# Refining a minibinder against a Roadblock/LAMTOR2 domain

A tyrosine near the end of the target's last helix offered a binder an aromatic ring to lean on, along with hydrogen-bonding groups. Nearby lay a largely hydrophobic strand surface and an N-terminal loop bearing methionines and an arginine. The target was a Roadblock/LAMTOR2 domain-containing protein from a Nitrosopumilales archaeon, and the binder was a helical design of 88 residues.

Target sequence: MNMDPRVRFVGVLAKDAKLIEGGMRKEVSPLLPADKDDLFYLRIISHLKELKDLASTLGDLGYGFIKMAKISFVYLSLKDSRTLLVSMEPDVDPSFIIPTIRNYMVE

Starting binder: SFSSLEILKTPEGAKAIYNLLNLYVYAEEVGLSKEIKKLLKELDKEFKKKWEEAKKAKSEEELRRKGKELIEIVEKYYEKIKEEAKKQ

Backbone model:
């Protein structure tokens, strides 16, 4: 597929925030240095743990969406404390990403 | 058998999902005409059928072959949507 991809990264994070899968990343320079990537993943996993602690009151987490000036993220909990992370250009509408993820990744 | 997560762990499964997500974004950007929406519905049916076949694979080798088929399905519909977009 020879289009300019708007989705930048698809990958699965383990419980310890390490990338389990090779992932698929747009072939451009990353926005963060490699050591900053690790810290960012840890912060996402910590945030998800806080939401899971509230699940008995608020229900299970569906998905999260974070829009930043230079990048947006979609994330959701998978079974076994894993996290699916998708990053994309900031003006991408997540409404076409979330249903696709749910169709194939929810088990 | 394999879970959806196990498909994503393969290079082909990861590429298939990455390409699928990008195809949906592309389709929105070129415009969701009636014809393009129909193509996306056909894509969904074909991709989902193959995804379920991949979950039923009996070996990693079969799983990887099903992943390649998933990539081919996305490429097929990308070309169809691209050609349709030129008419608009």
């Amino acid at each position: 597929m020879n289009m300019d991809p708007r989705v930048r990264f698809v990958g699965v994070l383990a419980k310890d925030a390490k990338l389990i899968e090779g992932g698929m990343r747009k072939e451009v320079s990353p926005l963060l240095p490699a050591d900053k990537d690790d810290l960012f993943y840890l912060r996402i996993i910590s945030h998800l743990k806080e939401l899971k602690d509230l699940a008995s009151t608020l229900g299970d987490l569906g998905y999260g969406f974070i829009k930043m000036a230079k990048i947006s993220f979609v994330y959701l909990s998978l079974k076994d404390s894993r996290t699916l992370l998708v990053s994309m250009e900031p003006d991408v509408d997540p409404s076409f990403i979330i249903p696709t993820i749910r169709n194939y990744m929810v088990e | 058998s394999f879970s959806s997560l196990e498909i994503l762990k393969t290079p082909e499964g990861a590429k298939a999902i990455y390409n699928l997500l990008n195809l949906y974004v592309y389709a929105e950007e070129v415009g969701l005409s009636k014809e393009i929406k129909k193509l996306l519905k056909e894509l969904d049916k074909e991709f989902k059928k193959k995804w379920e076949e991949a979950k039923k694979a009996k070996s990693e080798e079969e799983l990887r072959r099903k992943g390649k088929e998933l990539i081919e399905i996305v490429e097929k519909y990308y070309e169809k949507i691209k050609e349709e977009a030129k008419k608009q």

The binder's second helix ran across the site, while its first and third helices also met that tyrosine, target Tyr104. Each round mutated the running best, initially this starting design. All structures and outcomes here were computed, not measured.

## Round 1

Introduced into the binder, methionine in place of both Leu20 and Glu75 compromised predicted affinity. In helix 2, Met20 kept leucine's contact with target Tyr104 but lost target Thr100. In helix 4, Met75 traded a hydrogen bond to the backbone of target Met1 for packing against target Met3. Either loss may have mattered, and the pair was discarded.

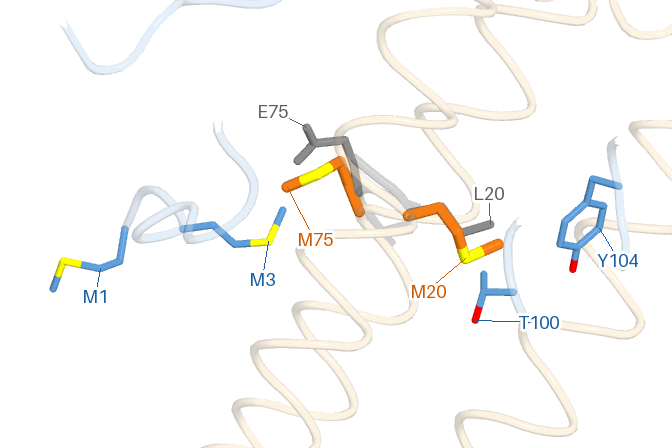
Methionine in place of Leu20 and Glu75, with old side chains gray, new ones orange, and target Met1, Met3, Thr100 and Tyr104 blue. The close-ups each come from a single predicted structure, whose polar contacts are dashed; the discussion ignores those that don't recur across predictions.

## Round 2

Binding was modelled with glutamate in place of Leu23 and aspartate in place of Glu29, and the result was a large loss. In helix 2, Leu23 had only grazed the target, whereas Glu29 had formed a salt bridge with target Arg6. The variant could not be placed reliably, so neither the added charge nor the shortened acid could be singled out.

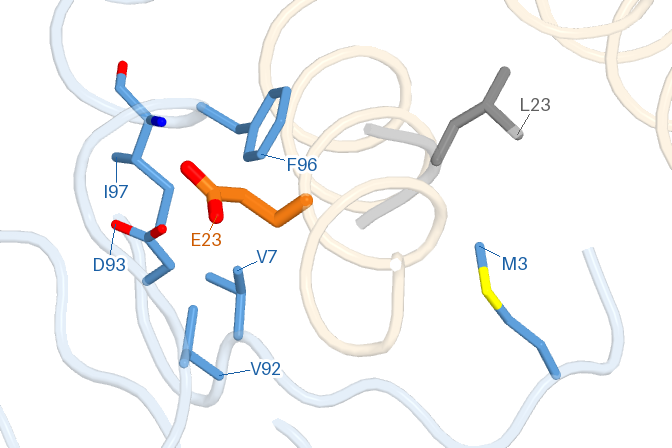
Glutamate in place of Leu23, laid onto the earlier design's pose near target Met3, Val7, Asp93 and Phe96.

## Round 3

Carrying methionine in place of Leu5 and tryptophan in place of Glu75, the design was predicted to bind more weakly. In helix 1, Met5 kept target Val12 but lost target Arg82. Trp75 still rested against target Met1, without glutamate's hydrogen bond. That bond had also disappeared in round 1, although neither round isolated its value.

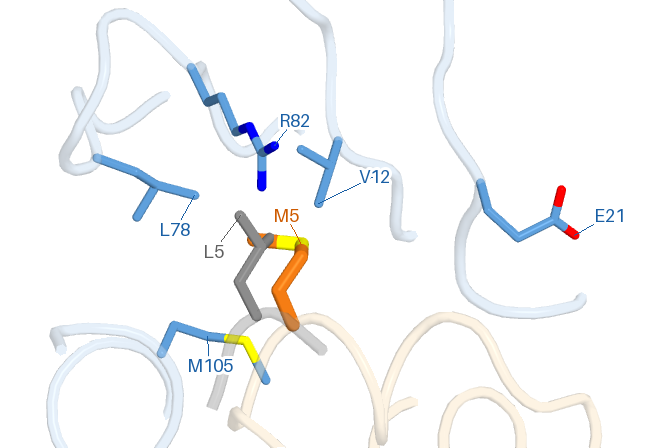
Methionine in place of Leu5, with target Val12, Leu78 and Arg82.

## Round 4

Here is what serine in place of Lys9 and threonine in place of Lys50 did: they raised predicted affinity. Lys9 had lain against target Glu21, which the smaller serine only brushed, and position 50 in helix 3 had no lasting target contact either way. Elsewhere, binder Tyr18 gained target Arg8 and Phe9 while some other packing lapsed, suggesting a shifted fit. Both mutations were carried forward.

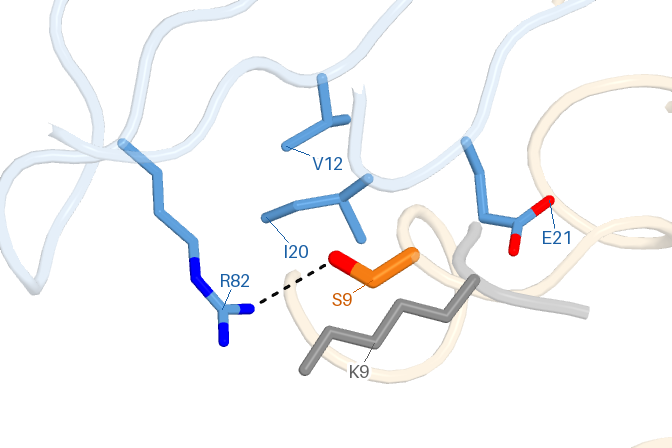
Serine in place of Lys9, with target Val12, Ile20, Glu21 and Arg82.

## Round 5

Introduced into helix 2, methionine in place of Tyr26 gave a poorer computed affinity than the running best. The tyrosine had leaned on target Met3, but methionine found no steady partner. A broad, rigid ring probably met this loop more readily than a flexible chain did.

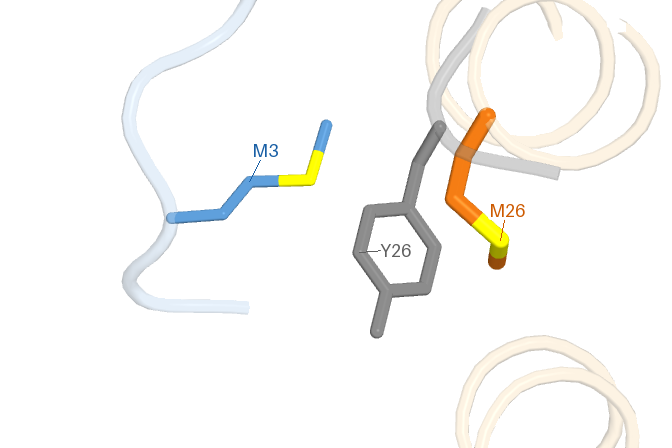
Methionine in place of Tyr26, with target Met3.

## Round 6

For serine in place of Leu20, the binding prediction was a large loss relative to the running best. Leucine had nestled against target Tyr104, whereas serine scarcely reached it or target Thr100. This single mutation suggested that a small polar group left too much of the target helix uncovered.

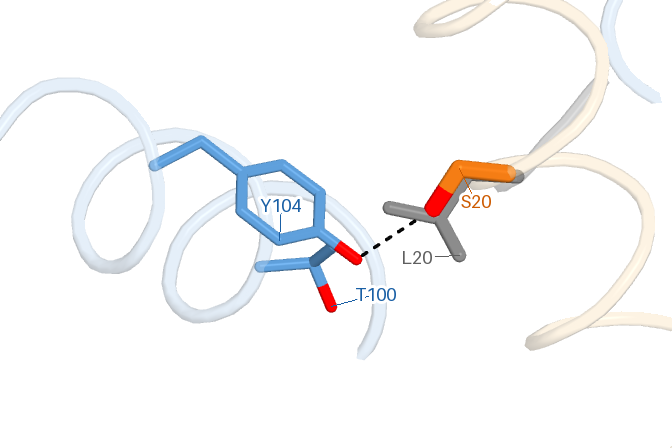
Serine in place of Leu20, with target Thr100 and Tyr104.

## Round 7

Carrying phenylalanine in place of Leu5, histidine in place of Tyr26 and aspartate in place of Glu29, the binder was expected to be weaker. Phe5 exchanged target Leu78 and Lys79 for target Val12 and Ile20. His26 still met target Met3, and Asp29 still paired with target Arg6. Keeping those partners was evidently not enough, but the cost could not be assigned to one mutation.

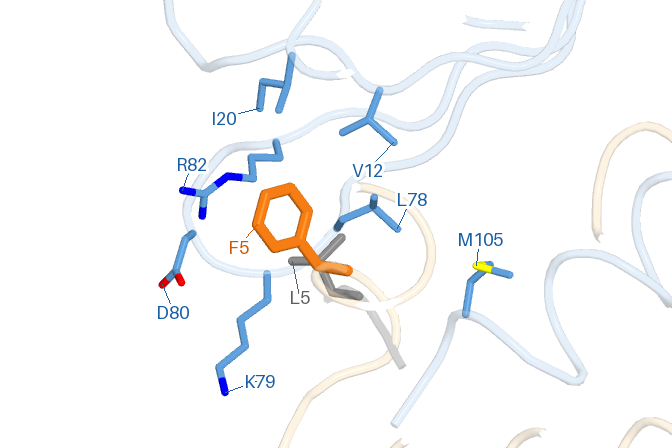
Phenylalanine in place of Leu5, with target Val12, Ile20, Leu78 and Arg82.

## Round 8

Alanine in place of Pro11 raised predicted affinity. Near the start of helix 2, proline had pressed against target Glu21, while alanine merely skimmed target Gly22. The contacts did not explain the gain, although alanine might have relaxed a backbone constraint. Ala11 joined Ser9 and Thr50 in the running best.

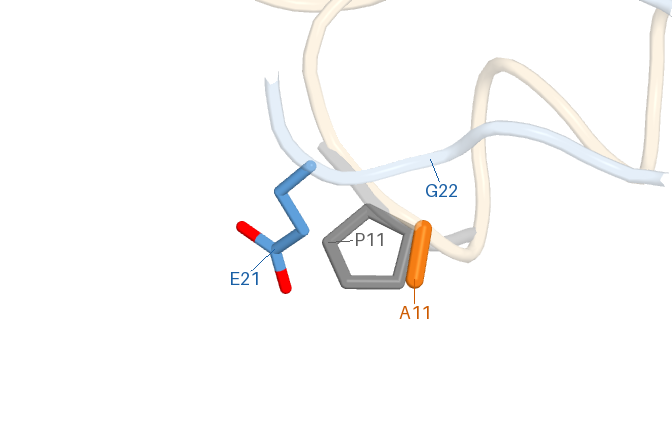
Alanine in place of Pro11, with target Glu21 and Gly22.

## Round 9

Introduced into helix 2, leucine in place of Tyr18 roughly conserved modelled affinity. Leucine retained target Val7 and Val10 and added target Phe9, but gave up target Pro5, Arg8 and Met24. Hydrophobic cover of this strand seemed to matter more than aromaticity. With no clear gain, Tyr18 stayed.

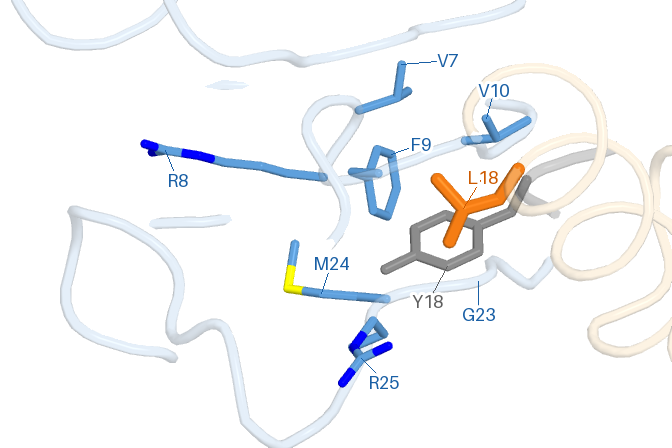
Leucine in place of Tyr18, with target Val7, Phe9, Val10 and Met24.

## Round 10

Binding was computed with glutamine in place of Asn22, methionine in place of Lys48 and lysine in place of Glu79, and the result was a steep loss. Asn22 had hydrogen-bonded to the backbone of target Arg6 and Val7, and Lys48 to target Asn103, while Glu79 had no regular target partner. Methionine's side chain could not replace lysine as a donor, but without a dependable model of the complex the cause remained open.

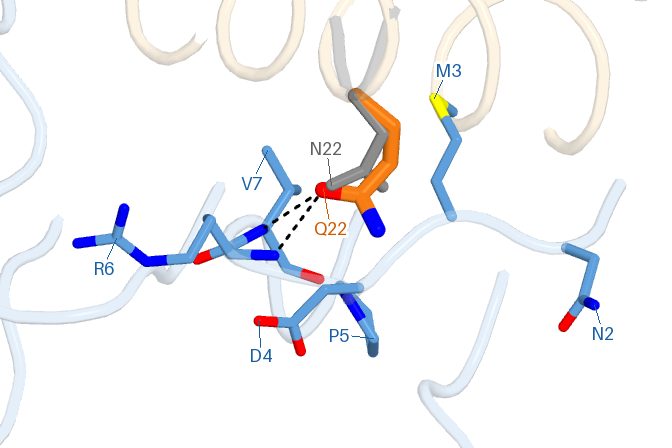
Glutamine in place of Asn22, with target Asn2, Pro5, Arg6 and Val7.

## Round 11

Carrying phenylalanine in place of Trp51, the binder was predicted to be far weaker. Both rings reached from helix 3 to target Tyr104, but only tryptophan had an NH to donate to its backbone. Backbone-mediated bonds from binder Ser4 to target Glu107 and binder Lys55 to target Val106 also vanished. The indole probably helped secure the target's C-terminal end.

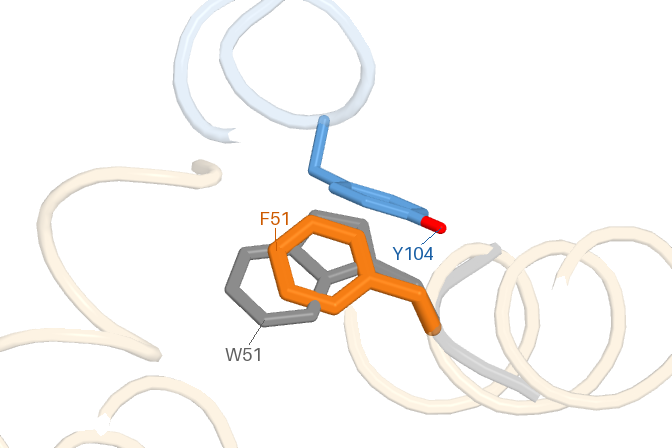
Phenylalanine in place of Trp51, with target Tyr104.

## Round 12

Together, tyrosine in place of Ser9, valine in place of Asn19 and isoleucine in place of Leu21 sharply lowered predicted affinity. Ser9 had made only glancing contacts, Asn19 had met target Met1, and Leu21 had sat against target Val86, Phe96 and Thr100. No trustworthy bound arrangement emerged. Added bulk at position 9 or beta-branched residues within helix 2 were possible causes.

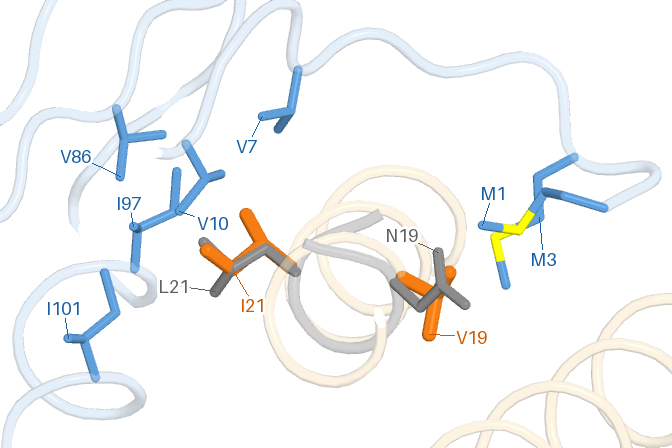
Isoleucine in place of Leu21 and valine in place of Asn19, with target Met1, Val86 and Ile97.

## Round 13

Introduced together, phenylalanine in place of Tyr18, aspartate in place of Asn22 and glutamine in place of Glu29 compromised computed affinity. Phe18 still covered the target strand. Asp22 kept the bonds to the backbone of target Arg6 and Val7 and gained a salt bridge with target Arg25, while Gln29 reduced the salt bridge with target Arg6 to a hydrogen bond. A new charge pair thus did not guarantee a better prediction.

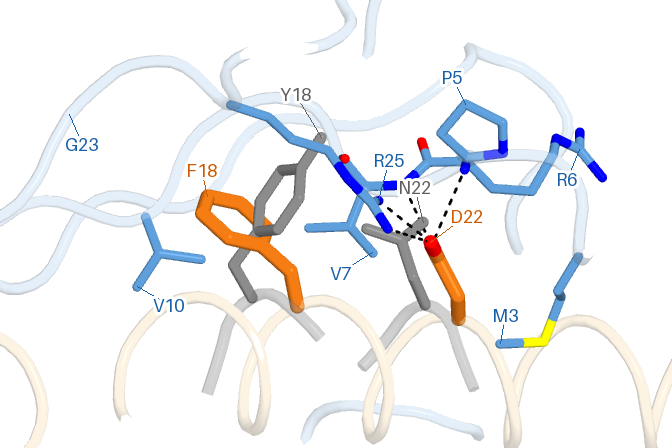
Phenylalanine in place of Tyr18 and aspartate in place of Asn22, with target Arg6, Val7 and Arg25.

## Round 14

For methionine in place of Ser9, tryptophan in place of Tyr18 and serine in place of Asn22, modelled binding fell far below the running best. The variant's position on the target was uncertain. Serine may have been too short for asparagine's bonds to the target backbone, or the larger residues at positions 9 and 18 may have crowded the interface.

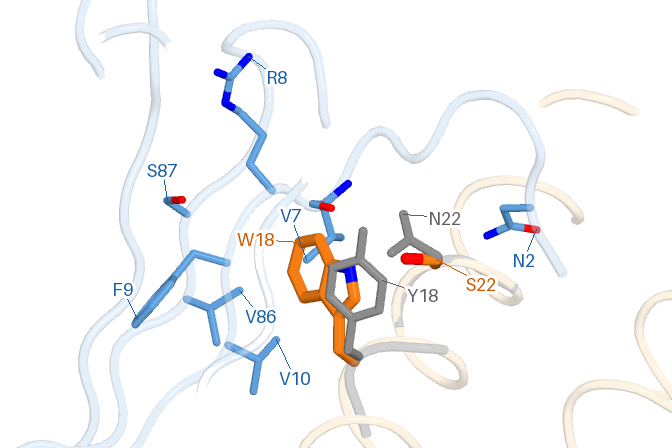
Tryptophan in place of Tyr18 and serine in place of Asn22, laid onto the earlier design's pose near target Val7, Phe9 and Val10.

## Round 15

Carrying valine in place of Leu23, the design was expected to bind much like the running best. Valine touched target Met1, where leucine had lacked a consistent partner. Packing against the very tip of the target chain apparently added little, and the mutation was not kept.

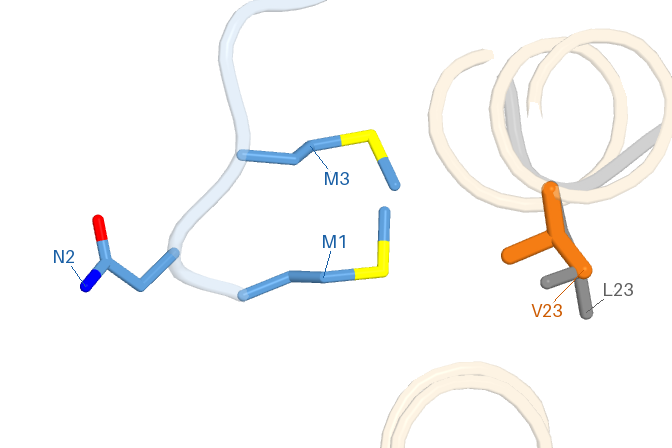
Valine in place of Leu23, with target Met1, Asn2 and Met3.

## Round 16

Here is what leucine in place of Ala14 did: it left predicted affinity about unchanged. From helix 2, alanine had rested on target Gly22, whereas leucine reached target Val10, Gly11 and Glu21. The wider contact brought no evident benefit, so Ala14 remained.

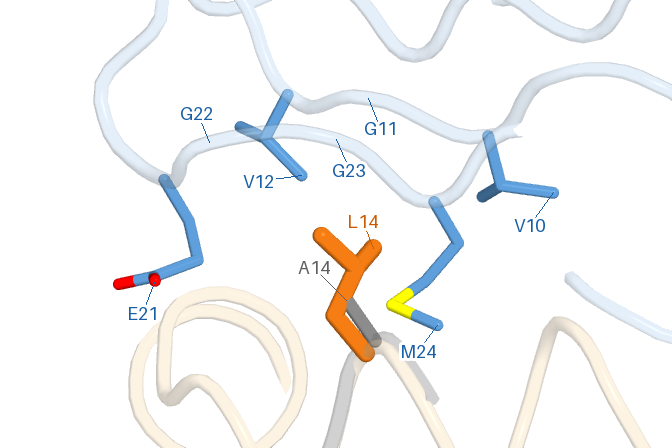
Leucine in place of Ala14, with target Val10, Gly11, Glu21 and Gly22.

## Round 17

Introduced into helix 2, valine in place of Lys15 and phenylalanine in place of both Tyr18 and Tyr24 largely conserved predicted affinity. Val15 lost target Met24, Phe18 stayed on the target strand, and Phe24 kept target Phe96 while adding target Thr100. The tyrosine hydroxyls appeared dispensable in this combination, which was not carried forward.

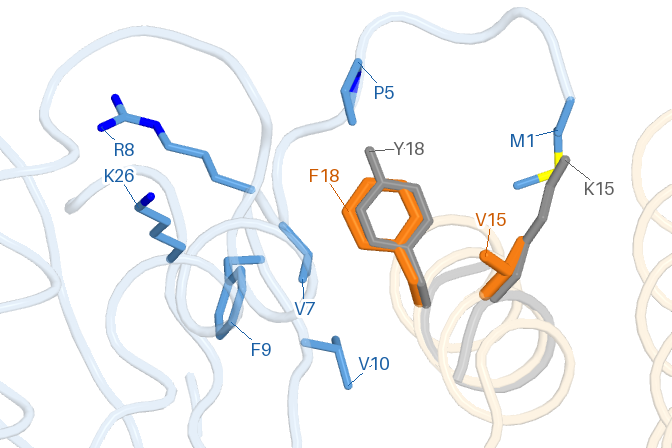
Phenylalanine in place of Tyr18 and valine in place of Lys15, with target Pro5, Val7, Phe9 and Val10.

## Round 18

Binding was modelled with alanine in place of Leu5, phenylalanine in place of Ile17 and glutamine in place of Asn22, and the result was a gain over the running best. Ile17 had hardly reached the target from helix 2, but Phe17 lay against target Ile101, Tyr104 and Met105. Ala5 retained only target Leu78, and Gln22 preserved the bonds to the backbone of target Arg6 and Val7.

Filling hydrophobic space beside the target helix was a plausible explanation, though no variant isolated it. Glutamine, also present in round 10, was evidently tolerated in this company. All three mutations were kept.

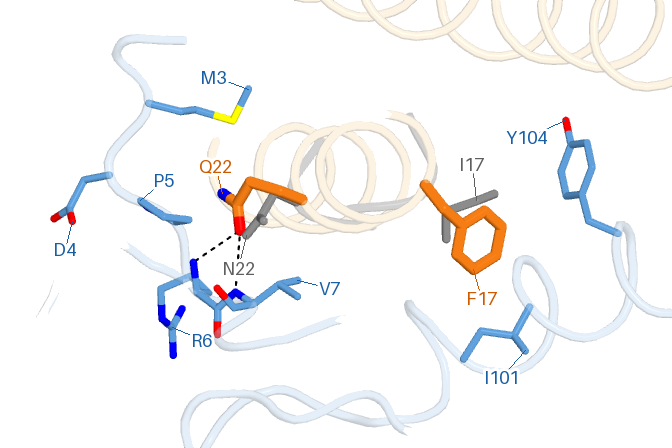
Glutamine in place of Asn22 and phenylalanine in place of Ile17, with target Arg6, Val7, Ile101 and Tyr104.

## Round 19

Carrying methionine in place of Ala11 and leucine in place of Ala14, the binder was predicted to be weaker. Ala11's backbone hydrogen bond to target Glu21 gave way to packing, and Leu14 spread from target Gly23 onto target Val10 and Met24. Binder Tyr18 switched its hydrogen bond from the backbone of target Val7 to that of target Lys26. Because Leu14 had been neutral in round 16, the cost probably came from Met11, the combined bulk or the changed background.

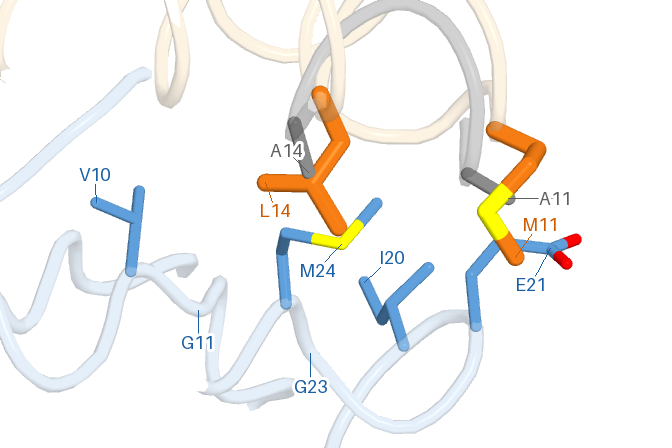
Leucine in place of Ala14 and methionine in place of Ala11, with target Val10, Glu21, Gly23 and Met24.

## The resulting design

The overall best was the design from round 18, whose predicted binding was far better than that of the starting binder. It carried Ala5, Ser9, Ala11, Phe17, Gln22 and Thr50.

Final binder: SFSSAEILSTAEGAKAFYNLLQLYVYAEEVGLSKEIKKLLKELDKEFKKTWEEAKKAKSEEELRRKGKELIEIVEKYYEKIKEEAKKQ

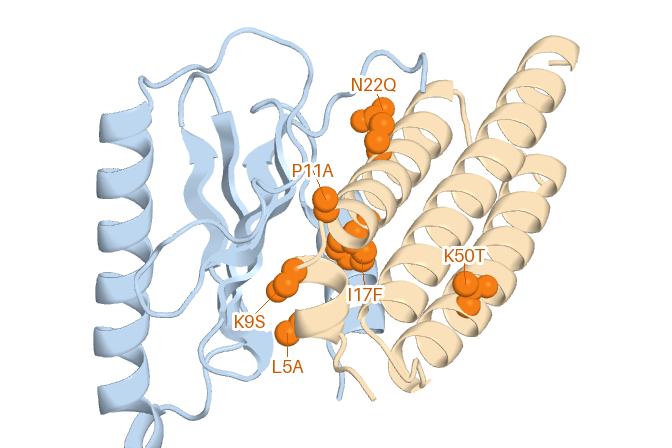
The whole final complex, with the target pale blue, the binder pale orange and side chains that differ from the start as orange spheres.

## What this target wanted from a binder

Around target Tyr104, the predictions favored substantial hydrophobic side chains. Single mutations gave the clearest support to binder Leu20 and Trp51, although the tryptophan's hydrogen bond was absent from the final model, so its size may also have counted. Binder Phe17 joined this cluster as part of a favorable combination.

Along the target's strands and N-terminal loop, the favored binder had a hydrophobic residue at position 18, where tyrosine, leucine and, in combination, phenylalanine fared alike. It kept Tyr26 rather than methionine. It also had Leu21 against target Val86, an amide at position 22 bonding to the target backbone, and Glu29 paired with target Arg6, though these were never changed alone. Near target Glu21, the predictions favored designs with small residues at binder positions 9 and 11.

The predictions argued against a small polar residue at binder position 20 or a smaller ring at position 51, and more tentatively against bulk at positions 9 and 11 or replacing Glu29 or Glu75. Extra contact alone, as at binder positions 14 and 23, earned no predicted gain.